This surface of the target poses a problem of mixed chemistry. Aspartates and glutamates gather along a helix, its adjoining loop and neighbouring strands, asking for positive charge or hydrogen bonds. Beside them runs a strand carrying lysines, small residues and a leucine, where the greasy parts of side chains can be covered but where exposed backbone also needs partners. A binder must serve both areas with a few short loops.

The target was a GCN5 family acetyltransferase from Actinomycetes, possibly one domain of a longer protein; the family transfers acetyl groups from acetyl-CoA. The binder was a nanobody, and residues are numbered sequentially along each chain shown. Structures and binding outcomes alike were computed, and are best read as reasonable guesses from a prediction model, not as laboratory measurements.

Target sequence: MERRTPPKVTVRPYRPEDWDAIARIHDIARLDELRCSVGLEAFLTLAETHEEEGLFDGDLWVAEADDGTGEGPQVAGFAAFADAELTWLYVDPARYRQGIGRILLGQVLSADDSARIECTVLAGNDHARALYESAGFTVVETKTGKLAGNERFAATGHVMEWHRP

Starting nanobody sequence: QVQLQESGGGLVQAGGSLRLSCAKSGRDSRRYSMGWFRQAPGKEREFVAAIGRYFGFVNYADSVKGRFTILRDKGMNTAYLQMNSLEPEDTAVYYCAAFDRSSDDEEEADFWGQGTQVTVSS

Modelled complex:
Amino acid sequence: MERRTPPKVTVRPYRPEDWDAIARIHDIARLDELRCSVGLEAFLTLAETHEEEGLFDGDLWVAEADDGTGEGPQVAGFAAFADAELTWLYVDPARYRQGIGRILLGQVLSADDSARIECTVLAGNDHARALYESAGFTVVETKTGKLAGNERFAATGHVMEWHRP
Amino acid sequence: QVQLQESGGGLVQAGGSLRLSCAKSGRDSRRYSMGWFRQAPGKEREFVAAIGRYFGFVNYADSVKGRFTILRDKGMNTAYLQMNSLEPEDTAVYYCAAFDRSSDDEEEADFWGQGTQVTVSS
């Protein structure tokens, strides 16, 4: 519960050894996201969805956190970017409010030279939306519809844009 | 300019299955939502299915719900139409379509493919 010293967080490119960690993080964090929006019956694991949604199509960054306990750095989140779109951003729920999402987002925005970057967020995911807004993303469109692969479930989502100064 | 190329059409017996593919290419083609329309002889072209660029939201004509599934690949440049439980009434030329707009107006598309024939025999 209480941390005396903030963990040291670094960001680096994805390595194949990270797969189990990012899949676990996605699957846990995605369940929280779906509880706020479309419900748990719409859940798909990272293993089930990553090829269709292009996880490896561009940059894939991994955040590591080191608590200073001698256990070394542990994977704490990841973000993916392709074709001027932030396509994935997830942080281990056990490490929320440690600035990891902001650090990942900063890496994505600094590593690319696109004049305009898009992202999307499901309605009800207020933490992710607030993170994106704090970095300068704004909502440009809101859409409601049924999810591919889970057409029994309707969802509402926001398209957001960021413009490079 | 977006270009669309369909494949996968053919002759199939009633109750059978067929998968259509559509490759999308050209400048900024990834920005376009994709869908399928069909035209049977003597009829107007009608909407079949669409998948949105954002969130992957899907929409289907009532006549194909539960039988057809629209999918796209991870690069958003290929759409598929999986057609199951085919009926003779599904016989038509199937056209791939691309939509520049975020509108739900499935009656109009900005770009069209050449079409691929699907024939369902009794």

In the starting model, the second binding loop (CDR2) did most of the work. Binder Arg53 formed salt bridges with target Glu85 and Glu118, and Tyr54 hydrogen-bonded to Glu118. Phe55 lay against Thr120, Leu122, Gly157 and His158, while Phe57 covered the strand from Lys143 to Leu147 and reached Ala155. Gly56 and Val58 paired through their backbones with target Ala148 and Lys146. In CDR1, Arg30 formed salt bridges with Asp83 and Glu85. This design was the first template.

Round one combined phenylalanine 55 to leucine with glycine 56 to aspartate. Predicted binding by this variant trailed that of the template, which was kept. Phe55 had covered Thr120 and Leu122, and Gly56 had paired with the backbone of Ala148; no dependable arrangement emerged for either replacement. Losing the aromatic ring may have contributed, but the pair cannot be separated.

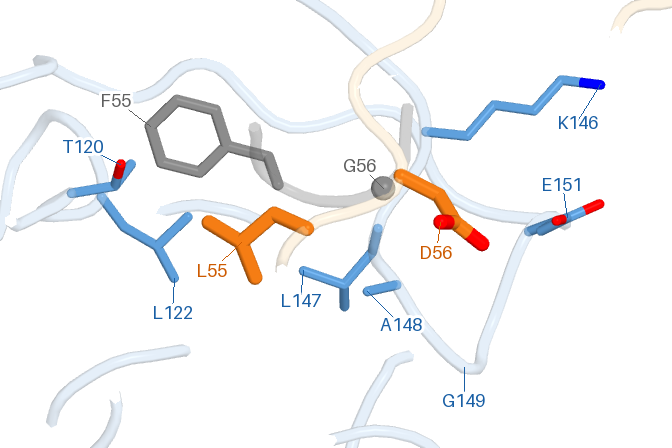
Close-up of phenylalanine 55 to leucine and glycine 56 to aspartate, with the old side chains gray, the new ones orange and target residues including Thr120, Leu122 and Ala148 blue. Throughout, dashed lines are the polar contacts of just the one model drawn; the text goes by what most predictions agree on, which may be fewer bonds.

Round two tested valine 58 to tyrosine alone. Note on this mutation: predicted binding went down, by a large margin, and the template stayed. Val58 had been a compact residue touching Ala148 and Glu151 while its backbone paired with Lys146. The much larger tyrosine was probably too bulky for that place, though its own contacts could not be modelled reliably.

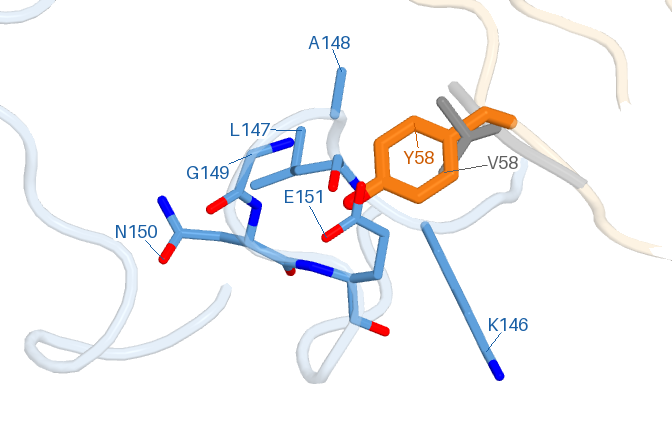
Close-up of valine 58 to tyrosine, laid onto the earlier design's pose, near target Lys146, Ala148 and Glu151.

Round three joined arginine 53 to isoleucine with glycine 56 to aspartate. Swapped into the template, the pair greatly impaired predicted binding and was not carried forward. Arg53 had bridged Glu85 and Glu118; isoleucine has no charge with which to answer those acids, a likely part of the loss. Aspartate 56 came along too, so the blame remains shared.

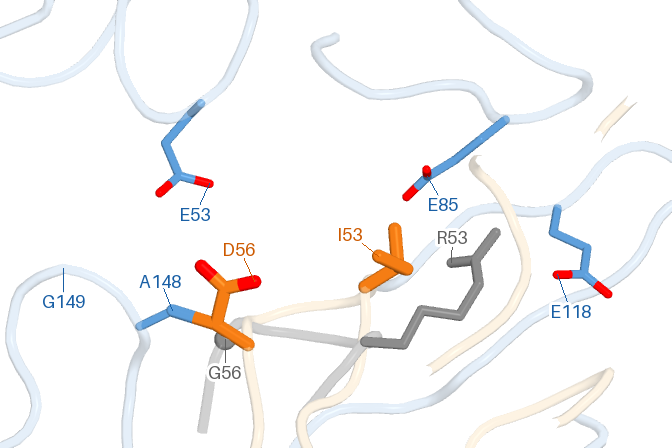
Close-up of arginine 53 to isoleucine and glycine 56 to aspartate, near target Glu85, Glu118 and Ala148.

Round four changed phenylalanines 55 and 57 to asparagine. The effect on predicted binding, judged against the template, was a large reduction, and the template was retained. The two rings had covered Thr120 and Leu122 on one side and the Lys143 to Leu147 strand on the other. Asparagine is smaller and polar, so it probably gave up much of that greasy coverage.

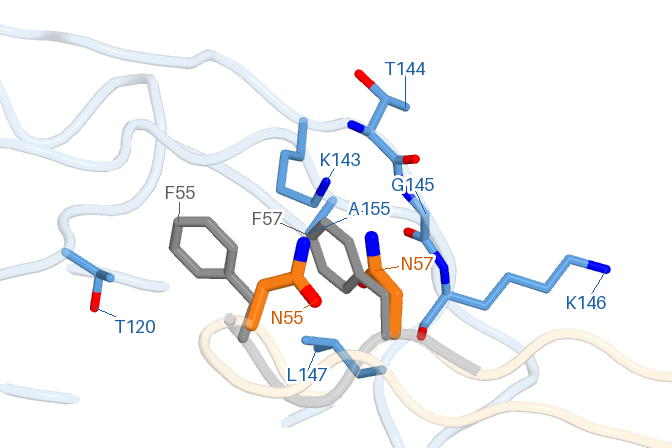
Close-up of phenylalanines 55 and 57 to asparagine, laid onto the earlier design's pose, near target Thr120, Lys143, Leu147 and Ala155.

Round five paired isoleucine 51 to leucine with tyrosine 54 to asparagine. The affinity flag pointed down in the prediction, and the template was unchanged. Ile51 had made only slight contact with Ala148, whereas Tyr54 had hydrogen-bonded to Glu118 and lain against Thr120, Lys143 and Val159. Asparagine can still hydrogen-bond but lacks the broad ring, which may explain some of the deficit.

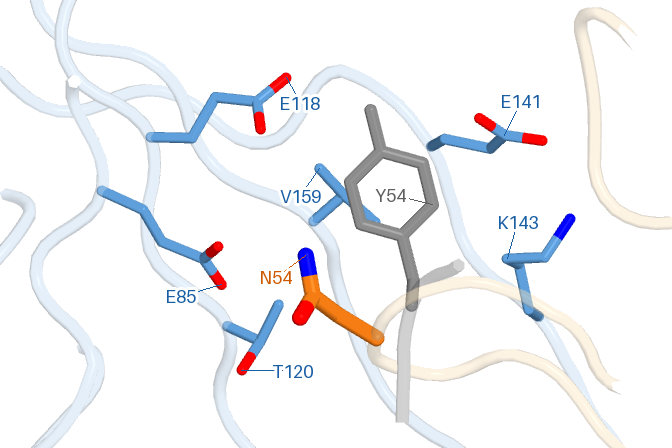
Close-up of tyrosine 54 to asparagine, laid onto the earlier design's pose, near target Glu118, Thr120, Lys143 and Val159.

Round six combined isoleucine 51 to tyrosine with phenylalanine 55 to threonine. With both in place, predicted binding fell, and the template stood. Position 51 gained bulk where there had been little contact, while position 55 lost the ring that had covered Leu122 and His158. Threonine's smaller surface is a plausible cause, but neither mutation was tested alone.

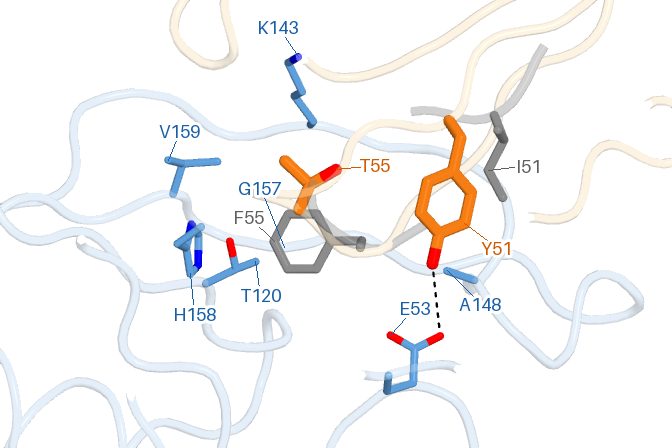
Close-up of isoleucine 51 to tyrosine and phenylalanine 55 to threonine, near target Thr120, Ala148, Gly157 and His158.

Round seven joined phenylalanine 55 to tyrosine with valine 58 to tyrosine. Predicted binding by the variant trailed far behind that of the template, which remained in use. Valine 58 to tyrosine had already given a large predicted loss alone, so it may account for this one. Tyrosine at 55 keeps an aromatic ring and adds a hydroxyl, but its own effect stays hidden.

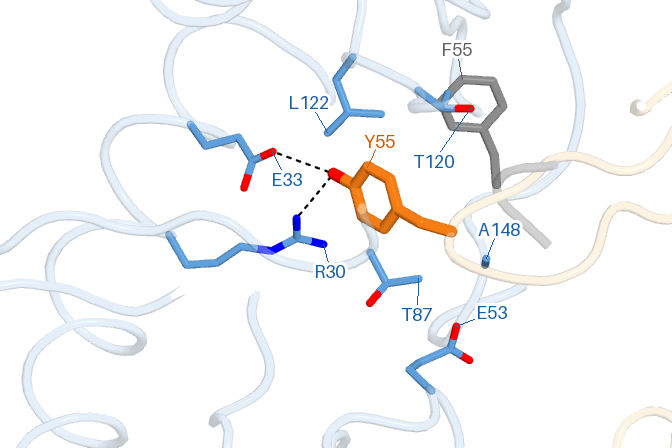
Close-up of phenylalanine 55 to tyrosine, near target Glu53, Thr87, Thr120 and Leu122.

Round eight combined phenylalanine 55 to tryptophan with glycine 56 to alanine. Note on this pair: predicted binding went up, and the variant became the new template. The modelled pose shifted. Trp55 now lay against Glu53, Thr87 and Trp88, its side chain hydrogen-bonding to the backbone of Thr87 and its own backbone to Glu53. Ala56 kept the backbone pairing with Ala148. Tyr54 exchanged Glu118 for a hydrogen bond to Asp83. Tryptophan's large ring, able to hydrogen-bond, probably suited the new setting, although alanine arrived with it.

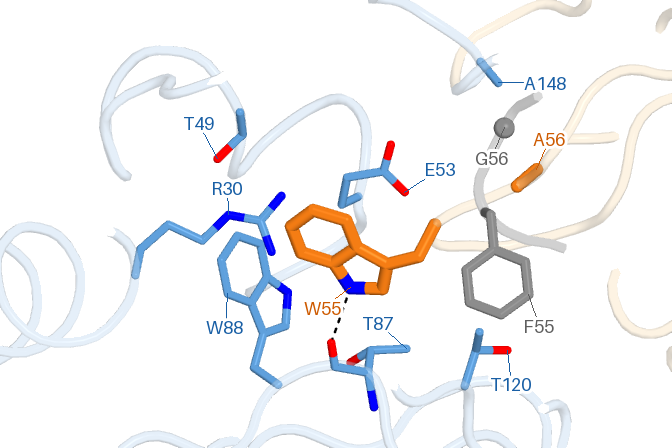
Close-up of phenylalanine 55 to tryptophan and glycine 56 to alanine, near target Glu53, Thr87, Trp88 and Ala148.

Round nine put tyrosine 54 to isoleucine and phenylalanine 57 to tyrosine into this template. The swap strongly impaired predicted binding and was dropped. Tyr54 had hydrogen-bonded to Asp57 and Asp83, which isoleucine's side chain cannot do. Phe57 had covered Lys143, Leu147 and Ala155, and tyrosine would place a polar hydroxyl in that area. The contributions remain unseparated.

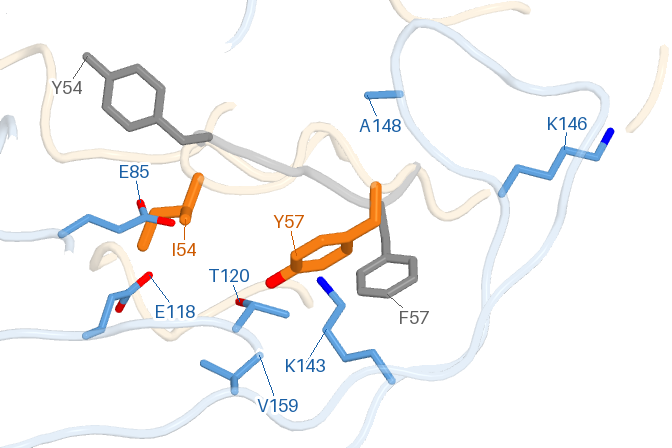
Close-up of tyrosine 54 to isoleucine and phenylalanine 57 to tyrosine, laid onto the earlier design's pose, near target Glu85, Glu118, Lys143 and Lys146.

Round ten returned alanine 56 to glycine. The effect on predicted binding, judged against the template, was neutral, so alanine stayed. Both residues paired through the backbone with Ala148, and Phe57 gained contact with Lys146. Alanine adds only a methyl group, which probably mattered little here.

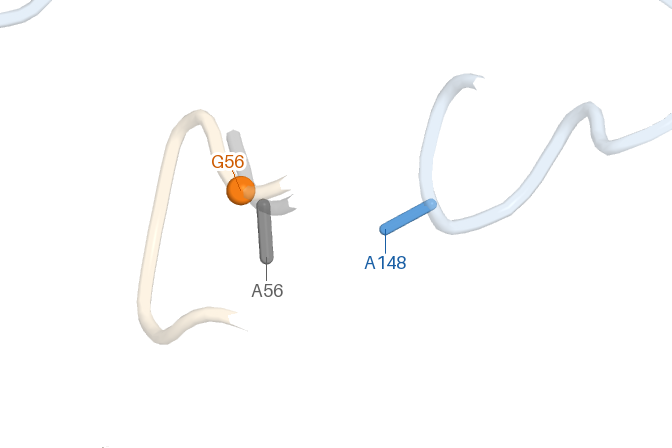
Close-up of alanine 56 to glycine beside target Ala148.

Round eleven changed isoleucine 51 and phenylalanine 57 to proline. The affinity flag was sharply down in the prediction, and the template was kept. Ile51 had touched Ala148, and Phe57 had spread over Lys143, Gly145, Leu147 and Ala155. Proline has no aromatic ring to replace that coverage, a probable contributor to the loss.

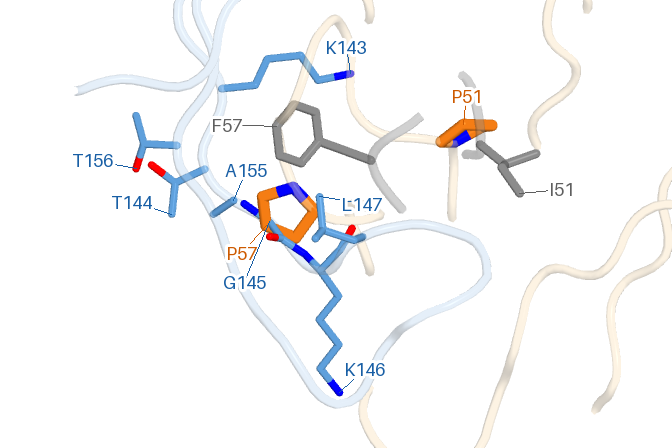
Close-up of isoleucine 51 and phenylalanine 57 to proline, laid onto the earlier design's pose, near target Lys143, Leu147 and Ala155.

Round twelve paired tryptophan 55 to histidine with serine 102 to aspartate in CDR3. With both in place, predicted binding rose, and the variant became the template. His55 reproduced Trp55's listed contacts with Glu53, Thr87 and Trp88, including both hydrogen bonds. Ser102 had hydrogen-bonded to Glu118; Asp102 instead sat loosely near Glu141 and Lys143. These contacts do not explain the gain or show which mutation brought it.

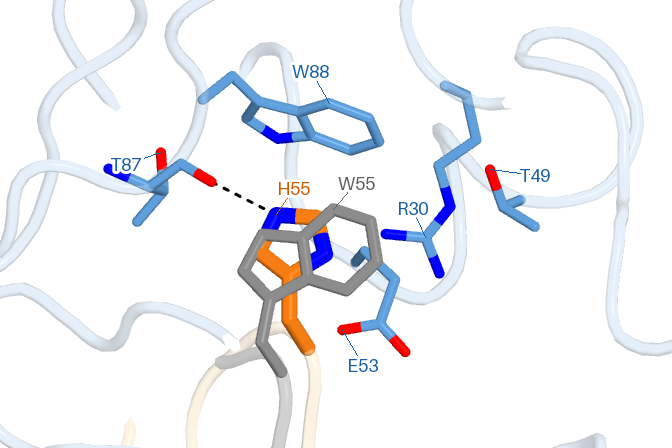
Close-up of tryptophan 55 to histidine, near target Glu53, Thr87 and Trp88.

Round thirteen tested arginine 30 to asparagine. Predicted binding by this variant trailed that of the template, which was retained. Arg30 had lain against Asp83, while the shorter asparagine hardly reached it. Losing a positive charge beside an acid is the likely reason.

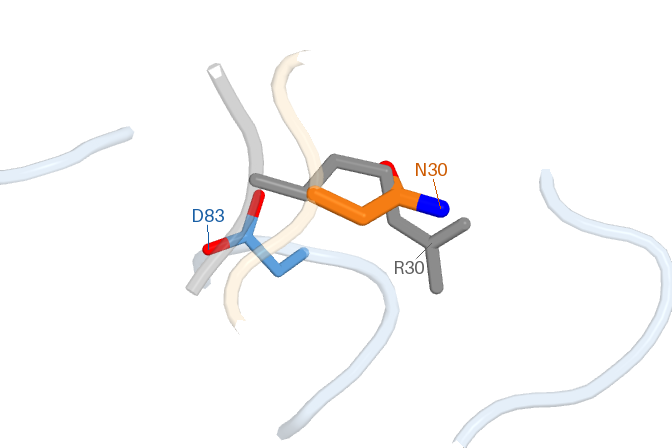
Close-up of arginine 30 to asparagine beside target Asp83.

Round fourteen combined phenylalanine 57 to methionine with valine 58 to threonine. Note on this pair: predicted binding went down, and the template was unchanged. Met57 kept Lys143, Gly145 and Ala155 but lost contact with Leu122, Leu147 and Gly157. Thr58 preserved the backbone pairing with Lys146 and gained a hydrogen bond to Glu151. That gain evidently did not compensate in the prediction, perhaps because methionine covered less of the strand than the ring had.

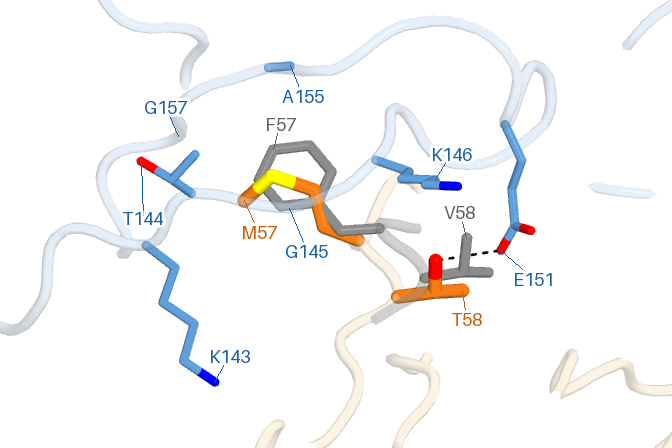
Close-up of phenylalanine 57 to methionine and valine 58 to threonine, near target Lys143, Lys146, Glu151 and Ala155.

Round fifteen tested histidine 55 to arginine. Swapped into the template, it impaired predicted binding and was not adopted. Arg55 kept its backbone hydrogen bond to Glu53 but lost the side-chain bond to the Thr87 backbone and the contact with Trp88. Positive charge near Glu53 was apparently no substitute for the aromatic ring.

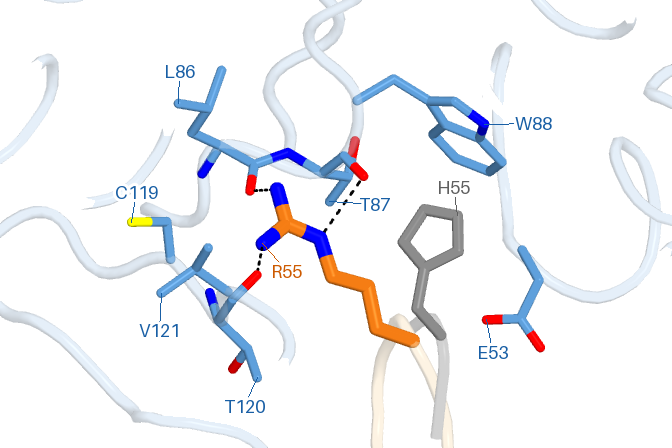
Close-up of histidine 55 to arginine, near target Glu53, Thr87 and Trp88.

Round sixteen again changed alanine 56 to glycine, now beside His55 and Asp102. The effect on predicted binding, judged against the template, was an improvement, and glycine was carried forward. The backbone pairing with Ala148 persisted, and Tyr54 gained contact with Gly54 and Asp57. Arg31 also came near Arg116, an unfavourable match of charges. The contacts do not settle why the same mutation had been neutral earlier.

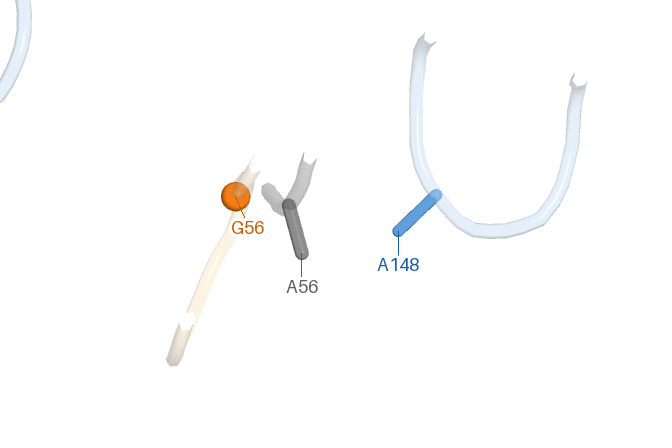
Close-up of alanine 56 to glycine beside target Ala148, in the template carrying histidine 55.

That last variant was the best overall, with predicted binding far better than the start's, though its modelled interface carried only moderate confidence. It differed from the start only in His55 and Asp102.

Final nanobody sequence: QVQLQESGGGLVQAGGSLRLSCAKSGRDSRRYSMGWFRQAPGKEREFVAAIGRYHGFVNYADSVKGRFTILRDKGMNTAYLQMNSLEPEDTAVYYCAAFDRDSDDEEEADFWGQGTQVTVSS

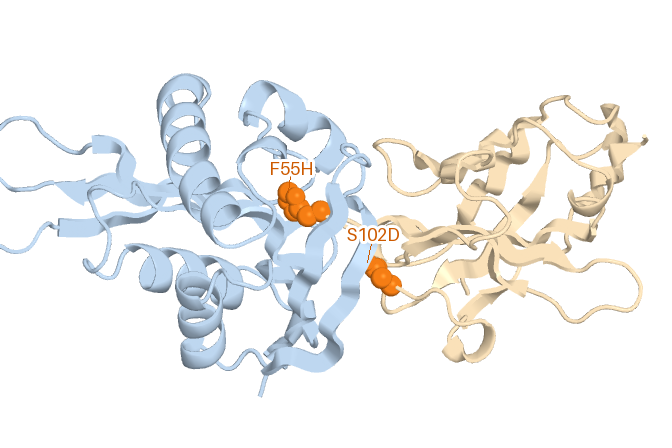
The whole final complex, with the target pale blue, the nanobody pale orange, and the side chains that differ from the start, His55 and Asp102, as orange spheres.

For this target, the predictions favor keeping positive charge at binder positions 30 and 53, facing Asp83 and the Glu85 and Glu118 pair; the case is cleaner at 30, tested alone. They favor tyrosine at 54, touching the acidic loops, and phenylalanine at 57, covering the lysine-bearing strand. Position 55 favors a ring that can also hydrogen-bond, tryptophan or histidine, with arginine a poor substitute; tyrosine there remains unresolved. Position 56 favors a small residue, with glycine better in the final setting, and 58 favors compact valine over tyrosine. Isoleucine 51 is best left alone, and aspartate at 102 is promising but never isolated. Aspartate at 56 and proline at 51 or 57 are best avoided, with the caution that each was tested only in combination.